# Side-chain replacements in a nanobody against a DUF4440 protein

Target, a DUF4440 domain-containing protein from Hyphomonadaceae: MPDFSDIWDIEKQLWTGPAEEYDRLMAPHCVMVFPLPAGILKREKIIETVKLAPRWDHVEFDSETAVQSGEGTVTLAYVGRCLKDHDTYEAYCSSTYVKSDKGWQIVQHQQTPA

Starting binder, a 120-residue nanobody (VHH): QVQLVETGGGLVQAGGSLRLSCAASGNISSIKSMGWFRQAPGKQRELVAAIYSSGSTKYADSVKGRFTISRDNTKGSVYLQMNSLKPEDTAVYYCAALTGYAGPASDLYWGRGTQVTVSS

The two are predicted to dock like this:
């Protein structure tokens, strides 16, 4: 089985890490789909939102699945469970990564609240 | 659901000071963070300062020590005190508010912006 632990580490960094990590880890043409009202966001608005947002203190993944499509494309699916202070959030998530000269970069993410 | 109105922009000489104000109205109890972004001509909009409901703050490196973000909870207002202004601070300054956390049940609201011009 291919080992995608580096991609799973990136996924966790994108939940808890600062906006500077997004600038490095996100592909130029990334799109993310969030529950309303946020909706569909592209790179610039994703970064602006993360710059202003309080970041999750902790995230755990469950039901992890990774699927490789071709040589340089991996799609993750998982259940994310997040904690900030006493606030919790659970969602079924997908993310797609492509390999570039800079390593693996996210091009797609979607959350469906549990 | 949230409306933001900026005031306090204008023309100032380098080394001078300005104080920007942002009034929030509507469903302000849902706001988790507020901040100031700026956009100079031909550049991407960048975060200047943020203040969170916890009271903690964050600043861009280029403004640390010169700018101070603060909040007046009794009026629902957020302020940006800008000292020791430089020509490179020239930009349209936007107030922003985020409900919720990035993603879940969130939205990002913007004011119309206020021009700050720093002459040399």
């Amino acid at each position: 089985m291919p080992d995608f632990s580096d991609i799973w580490d990136i996924e966790k960094q994108l939940w808890t890490g600062p906006a500077e990590e997004y600038d490095r880890l996100m592909a130029p043409h990334c799109v993310m789909v969030f529950p309303l009202p946020a909706g569909i966001l592209k790179r610039e608005k994703i970064i602006e939102t993360v710059k202003l947002a309080p970041r999750w203190d902790h995230v755990e993944f469950d039901s992890e699945t990774a699927v490789q499509s071709g040589e340089g494309t991996v799609t993750l699916a998982y259940v994310g469970r997040c904690l900030k202070d006493h606030d919790t959030y659970e969602a079924y998530c997908s993310s797609t990564y492509v390999k570039s000269d800079k390593g693996w970069q996210i091009v797609q993410h979607q959350q469906t609240p549990a | 659901q949230v409306q933001l109105v900026e005031t306090g922009g204008g023309l100032v000489q380098a080394g001078g000071s300005l104080r920007l104000s942002c009034a929030a109205s509507g469903n302000i109890s849902s706001i988790k963070s507020m901040g100031w972004f700026r956009q100079a001509p031909g550049k991407q909009r960048e975060l200047v300062a943020a203040i969170y409901s916890s009271g903690s703050t964050k600043y861009a490196d280029s403004v640390k020590g010169r700018f101070t973000i603060s909040r007046d909870n009794t009026k629902g207002s957020v302020y940006l005190q800008m000292n020791s202004l430089k020509p490179e601070d020239t930009a349209v300054y936007y107030c922003a508010a985020l409900t919720g956390y990035a993603g879940p049940a969130s939205d990002l609201y913007w004011g119309r912006g206020t021009q700050v011009t720093v002459s040399s």

The site centred on a helical stretch of the target around Glu48–Leu52 and the loop following it. The binder's framework residues Phe37, Arg45, Leu47 and Trp110 lay against the helix, while its third complementarity-determining loop (CDR3) also reached target Pro37, Ala38, Trp56, Lys84, Asp87 and Tyr89. Residues are numbered sequentially along each chain, not by an antibody scheme.

All structures and binding changes were computed predictions, with none measured in the laboratory. Each step modified the current lead, meaning the best design up to that point.

Step 1. Pro104→Gly removed a CDR3 ring that rested on target Trp56 and Tyr89. Upon this replacement, the complex was predicted to form more readily, and the variant became the current lead. The Gly104 backbone hydrogen-bonded to target Gln111, while binder Ala102 gained contact with target Val50 and a backbone hydrogen bond to Trp56. Greater backbone freedom probably let the loop settle against the target.

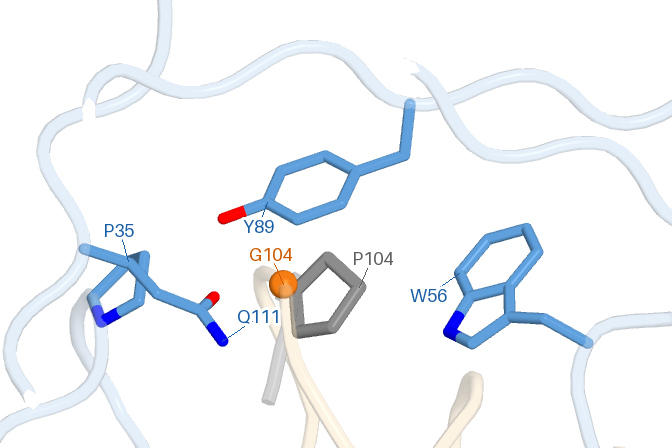
Pro104→Gly, with the old side chain in gray, the new residue in orange and target Pro35, Trp56, Tyr89 and Gln111 in blue. Throughout, dashed lines are the polar contacts of just the one model drawn; the text follows the consensus of the predictions, so the two can differ.

Step 2. Gly104→Met added a long side chain where the backbone bonded to target Gln111. In simulations, the variant was predicted to bind far less favorably than the current lead, and it was discarded. Met104 only grazed Gln111, and binder Leu98 lost contact with target Thr49, suggesting that the loop's fit depended on glycine's small size or flexibility.

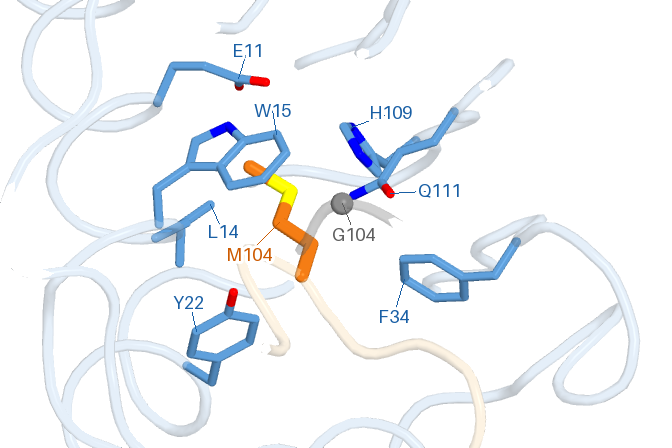
Gly104→Met near target Trp15, Phe34 and Gln111, with the old binder laid onto the new pose.

Step 3. Gly35→Asp in CDR1 was combined with Leu98→Ile and Tyr101→His in CDR3. Gly35 had skimmed target Leu52; Leu98 had touched target Thr49, Leu52 and Ala53; and Tyr101 had lain against target Pro54, Trp56 and Lys84 while hydrogen-bonding to Asp87. Set against the current lead, the variant was a far weaker predicted binder and was dropped. No reliable pose emerged. Burying a charge near Leu52 may have been costly, but the three effects could not be separated.

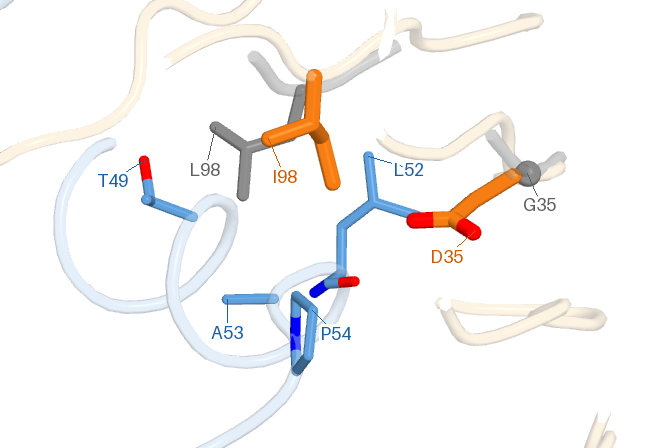
Leu98→Ile and Gly35→Asp near target Thr49, Leu52 and Ala53, with the variant laid onto the earlier design's pose.

Step 4. Tyr52→Trp in CDR2 accompanied Tyr101→Trp and Leu108→Ile in CDR3. The old residues had contacted target Pro54, the Trp56–Asp87 patch and Glu48, respectively. With these replacements, the modelled complex formed far less readily, and the lead was unchanged. Trp52 hydrogen-bonded to the target's Leu52 backbone, Ile108 shifted onto that leucine, and Trp101 lost target Lys84. The bond to target Gln111 passed from binder Gly104 to Gly103, and binder Leu98 left target Thr49, suggesting an unfavorable displacement of CDR3.

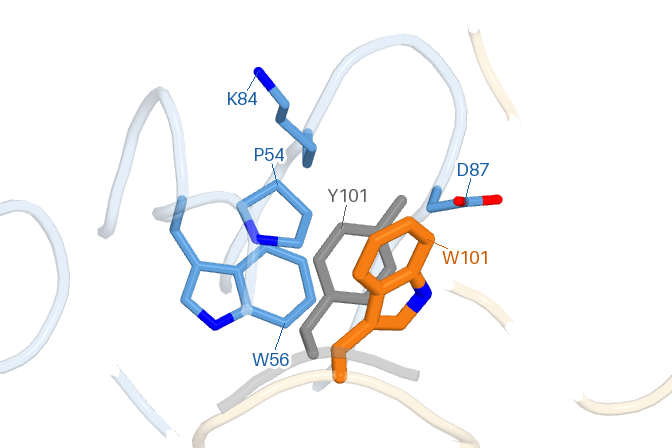
Tyr101→Trp with target Pro54, Trp56, Lys84 and Asp87.

Step 5. Tyr52→Phe, Ala102→Glu and Leu108→Phe were made together. Tyr52 had touched target Pro54, Ala102 target Val50 and Trp56, and Leu108 target Glu48. The variant was predicted to bind less favorably than the current lead and was not kept. Glu102 formed a salt bridge with target Arg55 and a hydrogen bond to Tyr22, and Phe108 met target Lys45, Thr49 and Leu52. These added contacts did not explain the decline, although stripping water from a carboxylate beside target Phe34 and Val50 may have offset them.

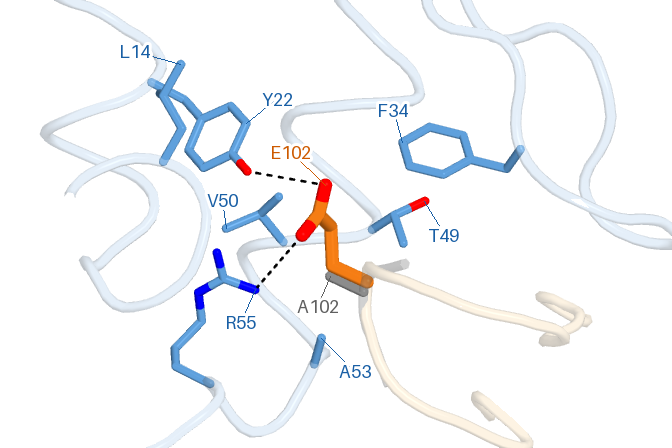
Ala102→Glu among target Tyr22, Phe34, Val50 and Arg55.

Step 6. Tyr101→Trp alone enlarged the ring lying against target Pro54, Trp56, Lys84 and Asp87. The variant was a weaker predicted binder than the current lead, which was retained. Tryptophan kept those contacts, including the hydrogen bond, but binder Lys32 lost its salt bridge to target Asp87 and binder Ala102 lost target Val50. The larger ring apparently fitted at its neighbours' expense.

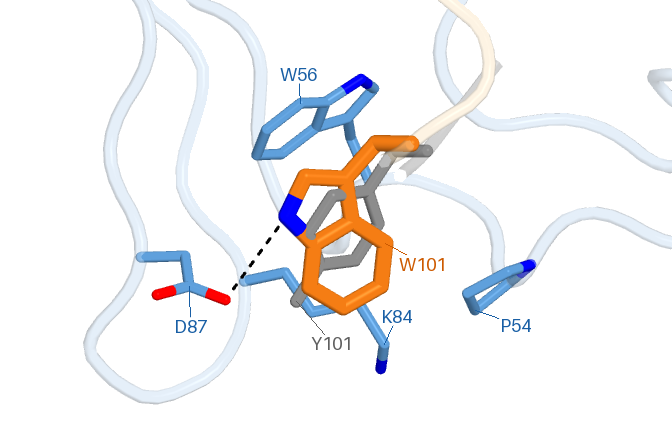
Tyr101→Trp beside target Pro54, Trp56, Lys84 and Asp87.

Step 7. Ala96→Met, Tyr101→Leu and Ser106→Asn all fell in CDR3. Ala96 had brushed target Leu52, Tyr101 had bonded to target Asp87, and Ser106 had shared a backbone hydrogen bond with target Ala38. Upon these replacements, the complex was predicted to form far less readily, and none was kept. The binder could not be placed with confidence. Loss of tyrosine's ring and hydroxyl was one plausible contributor.

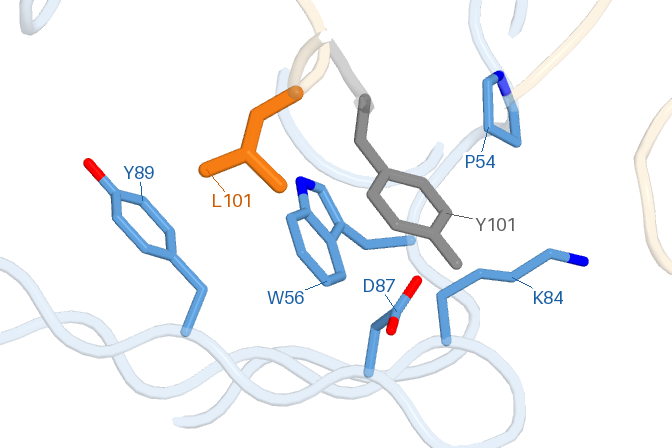
Tyr101→Leu with target Trp56, Lys84, Asp87 and Tyr89.

Step 8. Ala50→Gly removed a CDR2 methyl group that scarcely reached target Leu52. In simulations, the variant was predicted to bind about as favorably as the current lead, which stayed in place. Gly50 was similarly peripheral, so the methyl seemed to contribute little in this design.

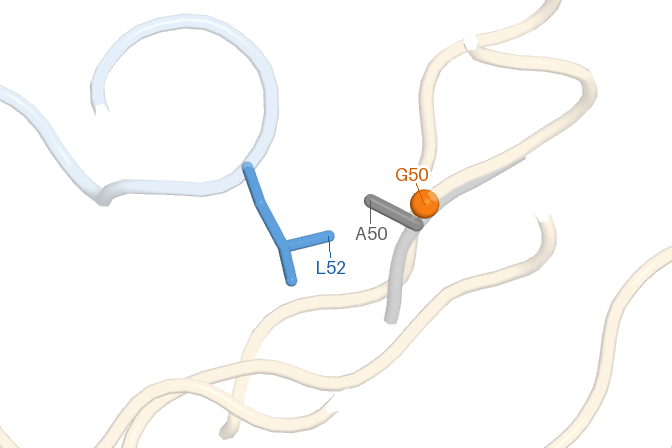
Ala50→Gly beside target Leu52.

Step 9. Gly103→Phe placed an aromatic ring at a CDR3 position in only marginal contact with target Phe34, Tyr89 and Gln111. Set against the current lead, the variant was a stronger predicted binder and replaced it. Phe103 nestled among target Leu14, Trp15, Met32, Phe34 and His109, and its backbone hydrogen-bonded to Trp56 and Gln111, the latter bond being lost from binder Gly104. Binder Tyr52, Ala102 and Ala105 gained contacts with target Ala53, Thr49 and Pro35, respectively. Filling a largely hydrophobic pocket was the likely benefit.

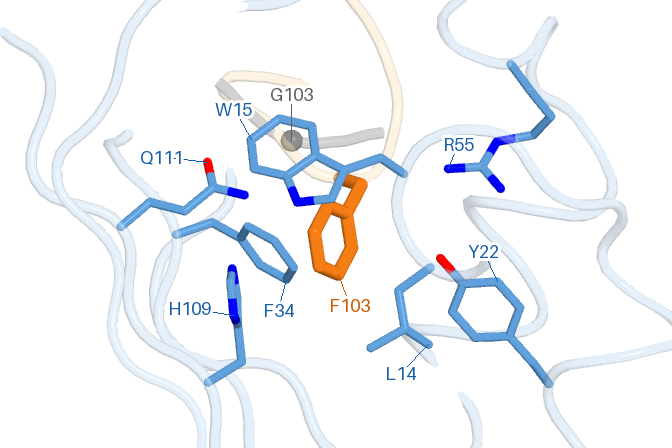
Gly103→Phe among target Leu14, Trp15, Phe34, His109 and Gln111.

Step 10. Ser33→Asn altered a CDR1 residue that hydrogen-bonded to the backbone of target Leu52. After this replacement, the modelled complex formed less readily, so serine was retained. Asn33 lacked the bond and only skimmed target Leu52, Ala53 and Pro54. The short hydroxyl side chain probably matched a distance that the longer amide could not.

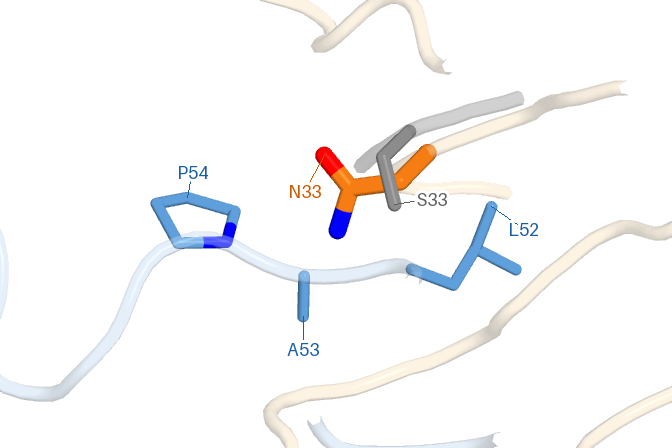
Ser33→Asn beside target Leu52, Ala53 and Pro54.

Step 11. Lys32→Arg in CDR1 was joined by Ala97→Gly and Phe103→Leu in CDR3. Lys32 had paired with target Asp87, Ala97 had grazed target Leu52, and Phe103 had occupied the pocket. The variant's computed binding was far less favorable than the current lead's, and it was discarded. Arg32 preserved the salt bridge, but Leu103 left target Leu14, Trp15, Met32 and His109 for Tyr22, Ile46, Thr49 and Val50, losing its backbone hydrogen bonds. Binder Ser106 also lost its bond to target Ala38. Leaving the pocket probably mattered, although that replacement was not isolated.

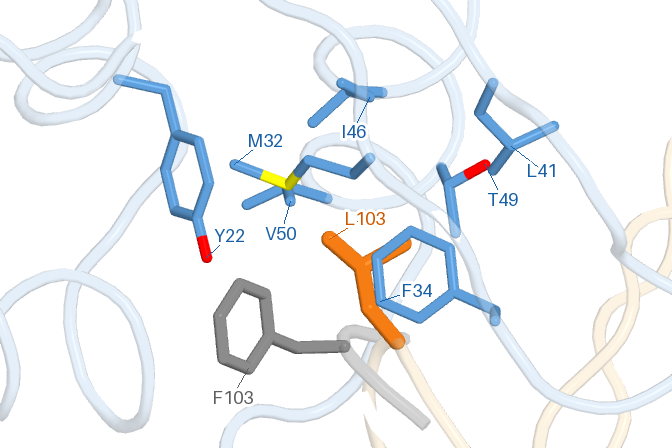
Phe103→Leu with target Tyr22, Phe34, Ile46, Thr49 and Val50.

Step 12. Ser33→Gly, Gly104→Arg and Ala105→Ser were combined. Ser33 had bonded to target Leu52, Gly104 had lain loosely near target Tyr89 and Gln111, and Ala105 had touched target Pro35. The variant was a far weaker predicted binder than the current lead and was dropped. Arg104 reached target Trp56 and Tyr89, and Ser105 bonded to the target backbone at Pro35 and Leu36. However, position 33 lost its hydrogen bond, and binder Phe103 lost its bond to target Trp56. Those losses may have outweighed the gains.

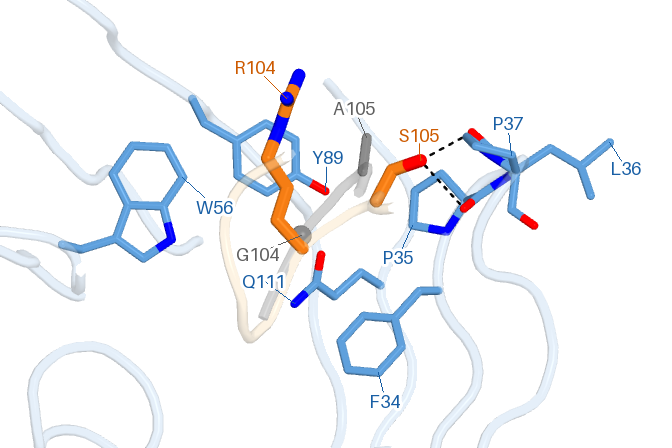
Gly104→Arg and Ala105→Ser with target Pro35, Leu36, Trp56 and Tyr89.

Step 13. Thr99→Asn, Ala102→Pro and Ala105→Pro were made in CDR3. Thr99 had no persistent contact, Ala102 had met target Thr49, Val50 and Trp56, and Ala105 had touched target Pro35. Upon these replacements, the complex was predicted to form more readily, and the variant became the current lead. Pro102 kept its backbone bond to target Trp56 and added Ala53 and Arg55, Pro105 moved onto target Tyr89, and Asn99 remained unengaged. Binder Ala50 now rested on target Leu52 while binder Leu98 left it, and binder Leu108 traded target Glu48 for Thr49. The prolines may have stiffened the loop in a suitable shape, but no single replacement could be credited.

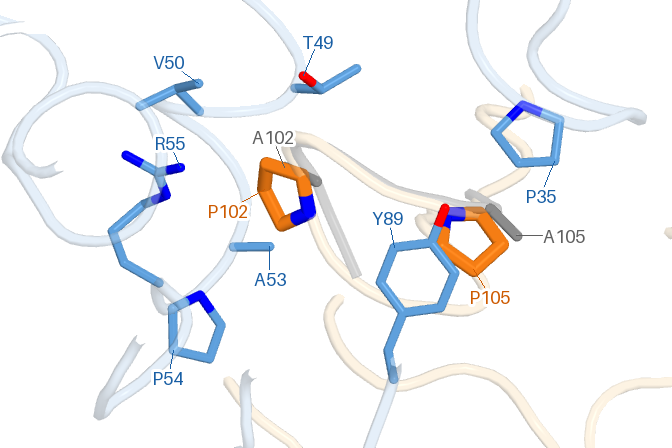
Ala102→Pro and Ala105→Pro with target Pro35, Val50, Ala53, Arg55 and Tyr89.

Step 14. Asp107→Pro changed a CDR3 residue that lay against target Pro37. The variant was predicted to bind far less favorably than the current lead and was not kept. Its pose was too uncertain to assign contacts. Proline restricts the backbone and lacks an amide hydrogen, either of which might have distorted this part of the loop.

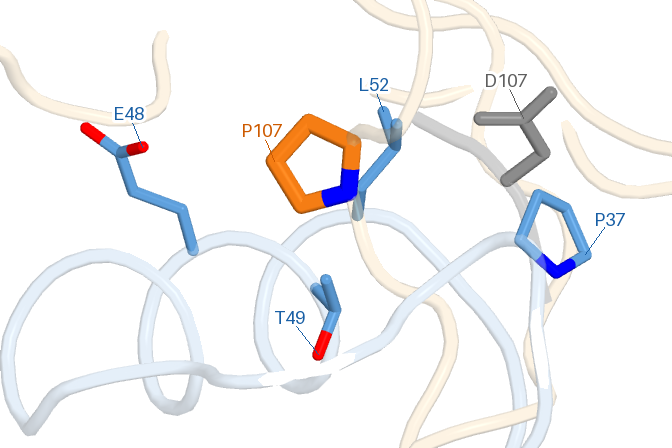
Asp107→Pro near target Pro37, Glu48 and Thr49, with the variant laid onto the earlier design's pose.

Step 15. Tyr101→Trp, Phe103→Leu and Leu108→Arg were introduced together. Tyr101 had contacted target Trp56, Lys84 and Asp87, Phe103 the pocket, and Leu108 target Thr49. Set against the current lead, the variant was a far weaker predicted binder and was discarded. No dependable pose was obtained. The result agreed with steps 6 and 11, but the arginine's share remained unknown.

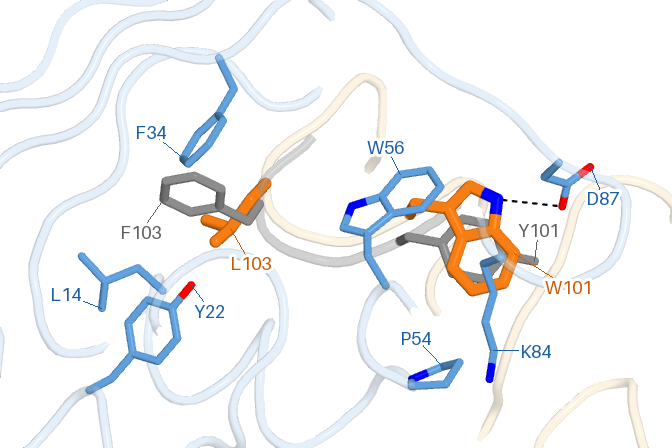
Phe103→Leu and Tyr101→Trp with target Leu14, Phe34, Trp56 and Asp87.

Step 16. Ala50→Gly was repeated, with the alanine now resting on target Leu52. Upon this replacement, the modelled complex formed less readily, and alanine stayed. Gly50 made no lasting contact. The contrast with step 8 suggested that the methyl became useful once the interface had shifted to engage it.

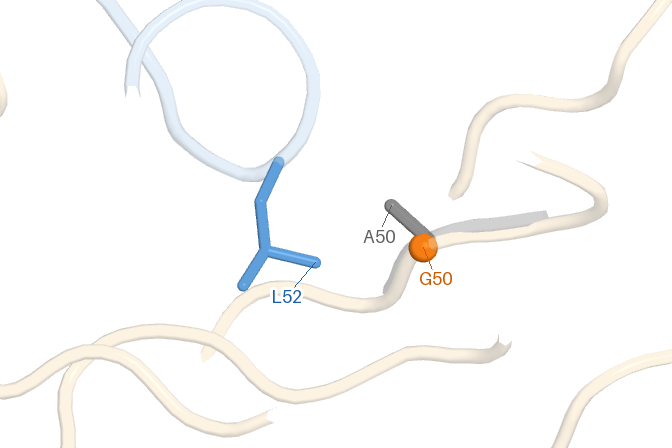
Ala50→Gly next to target Leu52.

Step 17. Phe103→Tyr added a hydroxyl to the ring held among target Leu14, Trp15, Met32, Phe34 and His109. In simulations, the variant was predicted to bind about as favorably as the current lead, which was retained. Tyr103 preserved the packing and backbone bonds and added hydrogen bonds to target Glu11 and His109. These perhaps just repaid the cost of removing the hydroxyl from water.

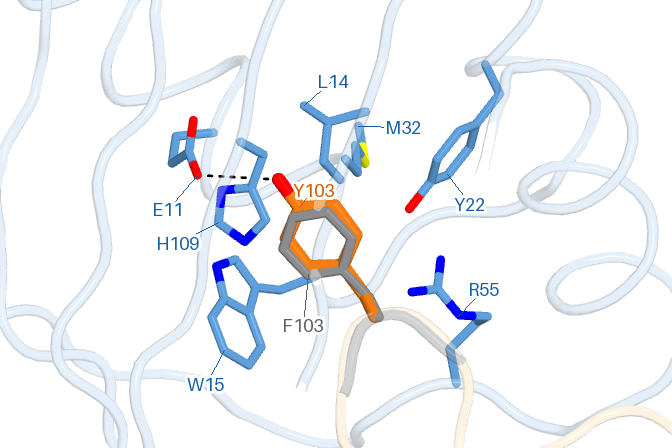
Phe103→Tyr among target Glu11, Leu14, Trp15, Met32 and His109.

The best design came from step 13 and carried Thr99→Asn, Ala102→Pro, Gly103→Phe, Pro104→Gly and Ala105→Pro. It was predicted to bind far more favorably than the starting nanobody, with a confidently modelled interface.

Final binder: QVQLVETGGGLVQAGGSLRLSCAASGNISSIKSMGWFRQAPGKQRELVAAIYSSGSTKYADSVKGRFTISRDNTKGSVYLQMNSLKPEDTAVYYCAALNGYPFGPSDLYWGRGTQVTVSS

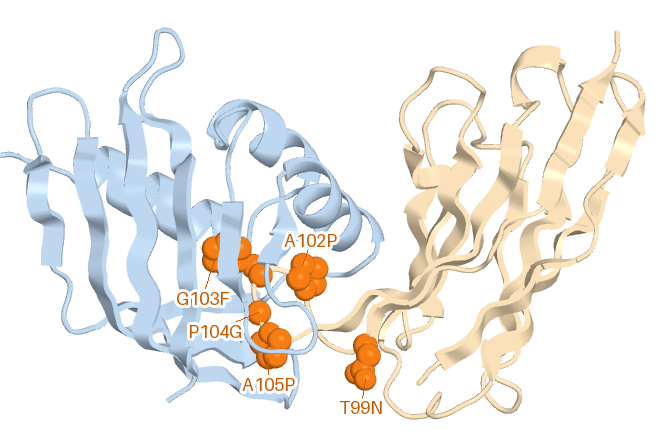
The whole final complex, with the target in pale blue, the binder in pale orange and side chains differing from the start as orange spheres.

Overall, the predictions favored an interface carried by CDR3, with phenylalanine or tyrosine at binder position 103 filling the target pocket of Leu14, Trp15, Met32, Phe34 and His109. They preferred tyrosine at 101 against target Trp56, Lys84 and Asp87, glycine at 104, and prolines at 102 and 105, which were tested only together with Asn99. Binder Ser33 and Ala50 suited the backbone and side chain of target Leu52. The favored design also kept salt bridges from binder Lys32 and Arg45 to target Asp87 and Glu48, respectively, and its framework packing along the helix.

The predictions disfavored long side chains at binder position 104, tryptophan at 101, asparagine at 33, proline at 107 and, in the final setting, glycine at 50. Leucine at 103 and histidine or leucine at 101 also fared poorly, though only combinations were examined. Extra polar contacts brought no predicted gain in variants that disturbed the existing packing and backbone hydrogen bonds without filling the pocket any better.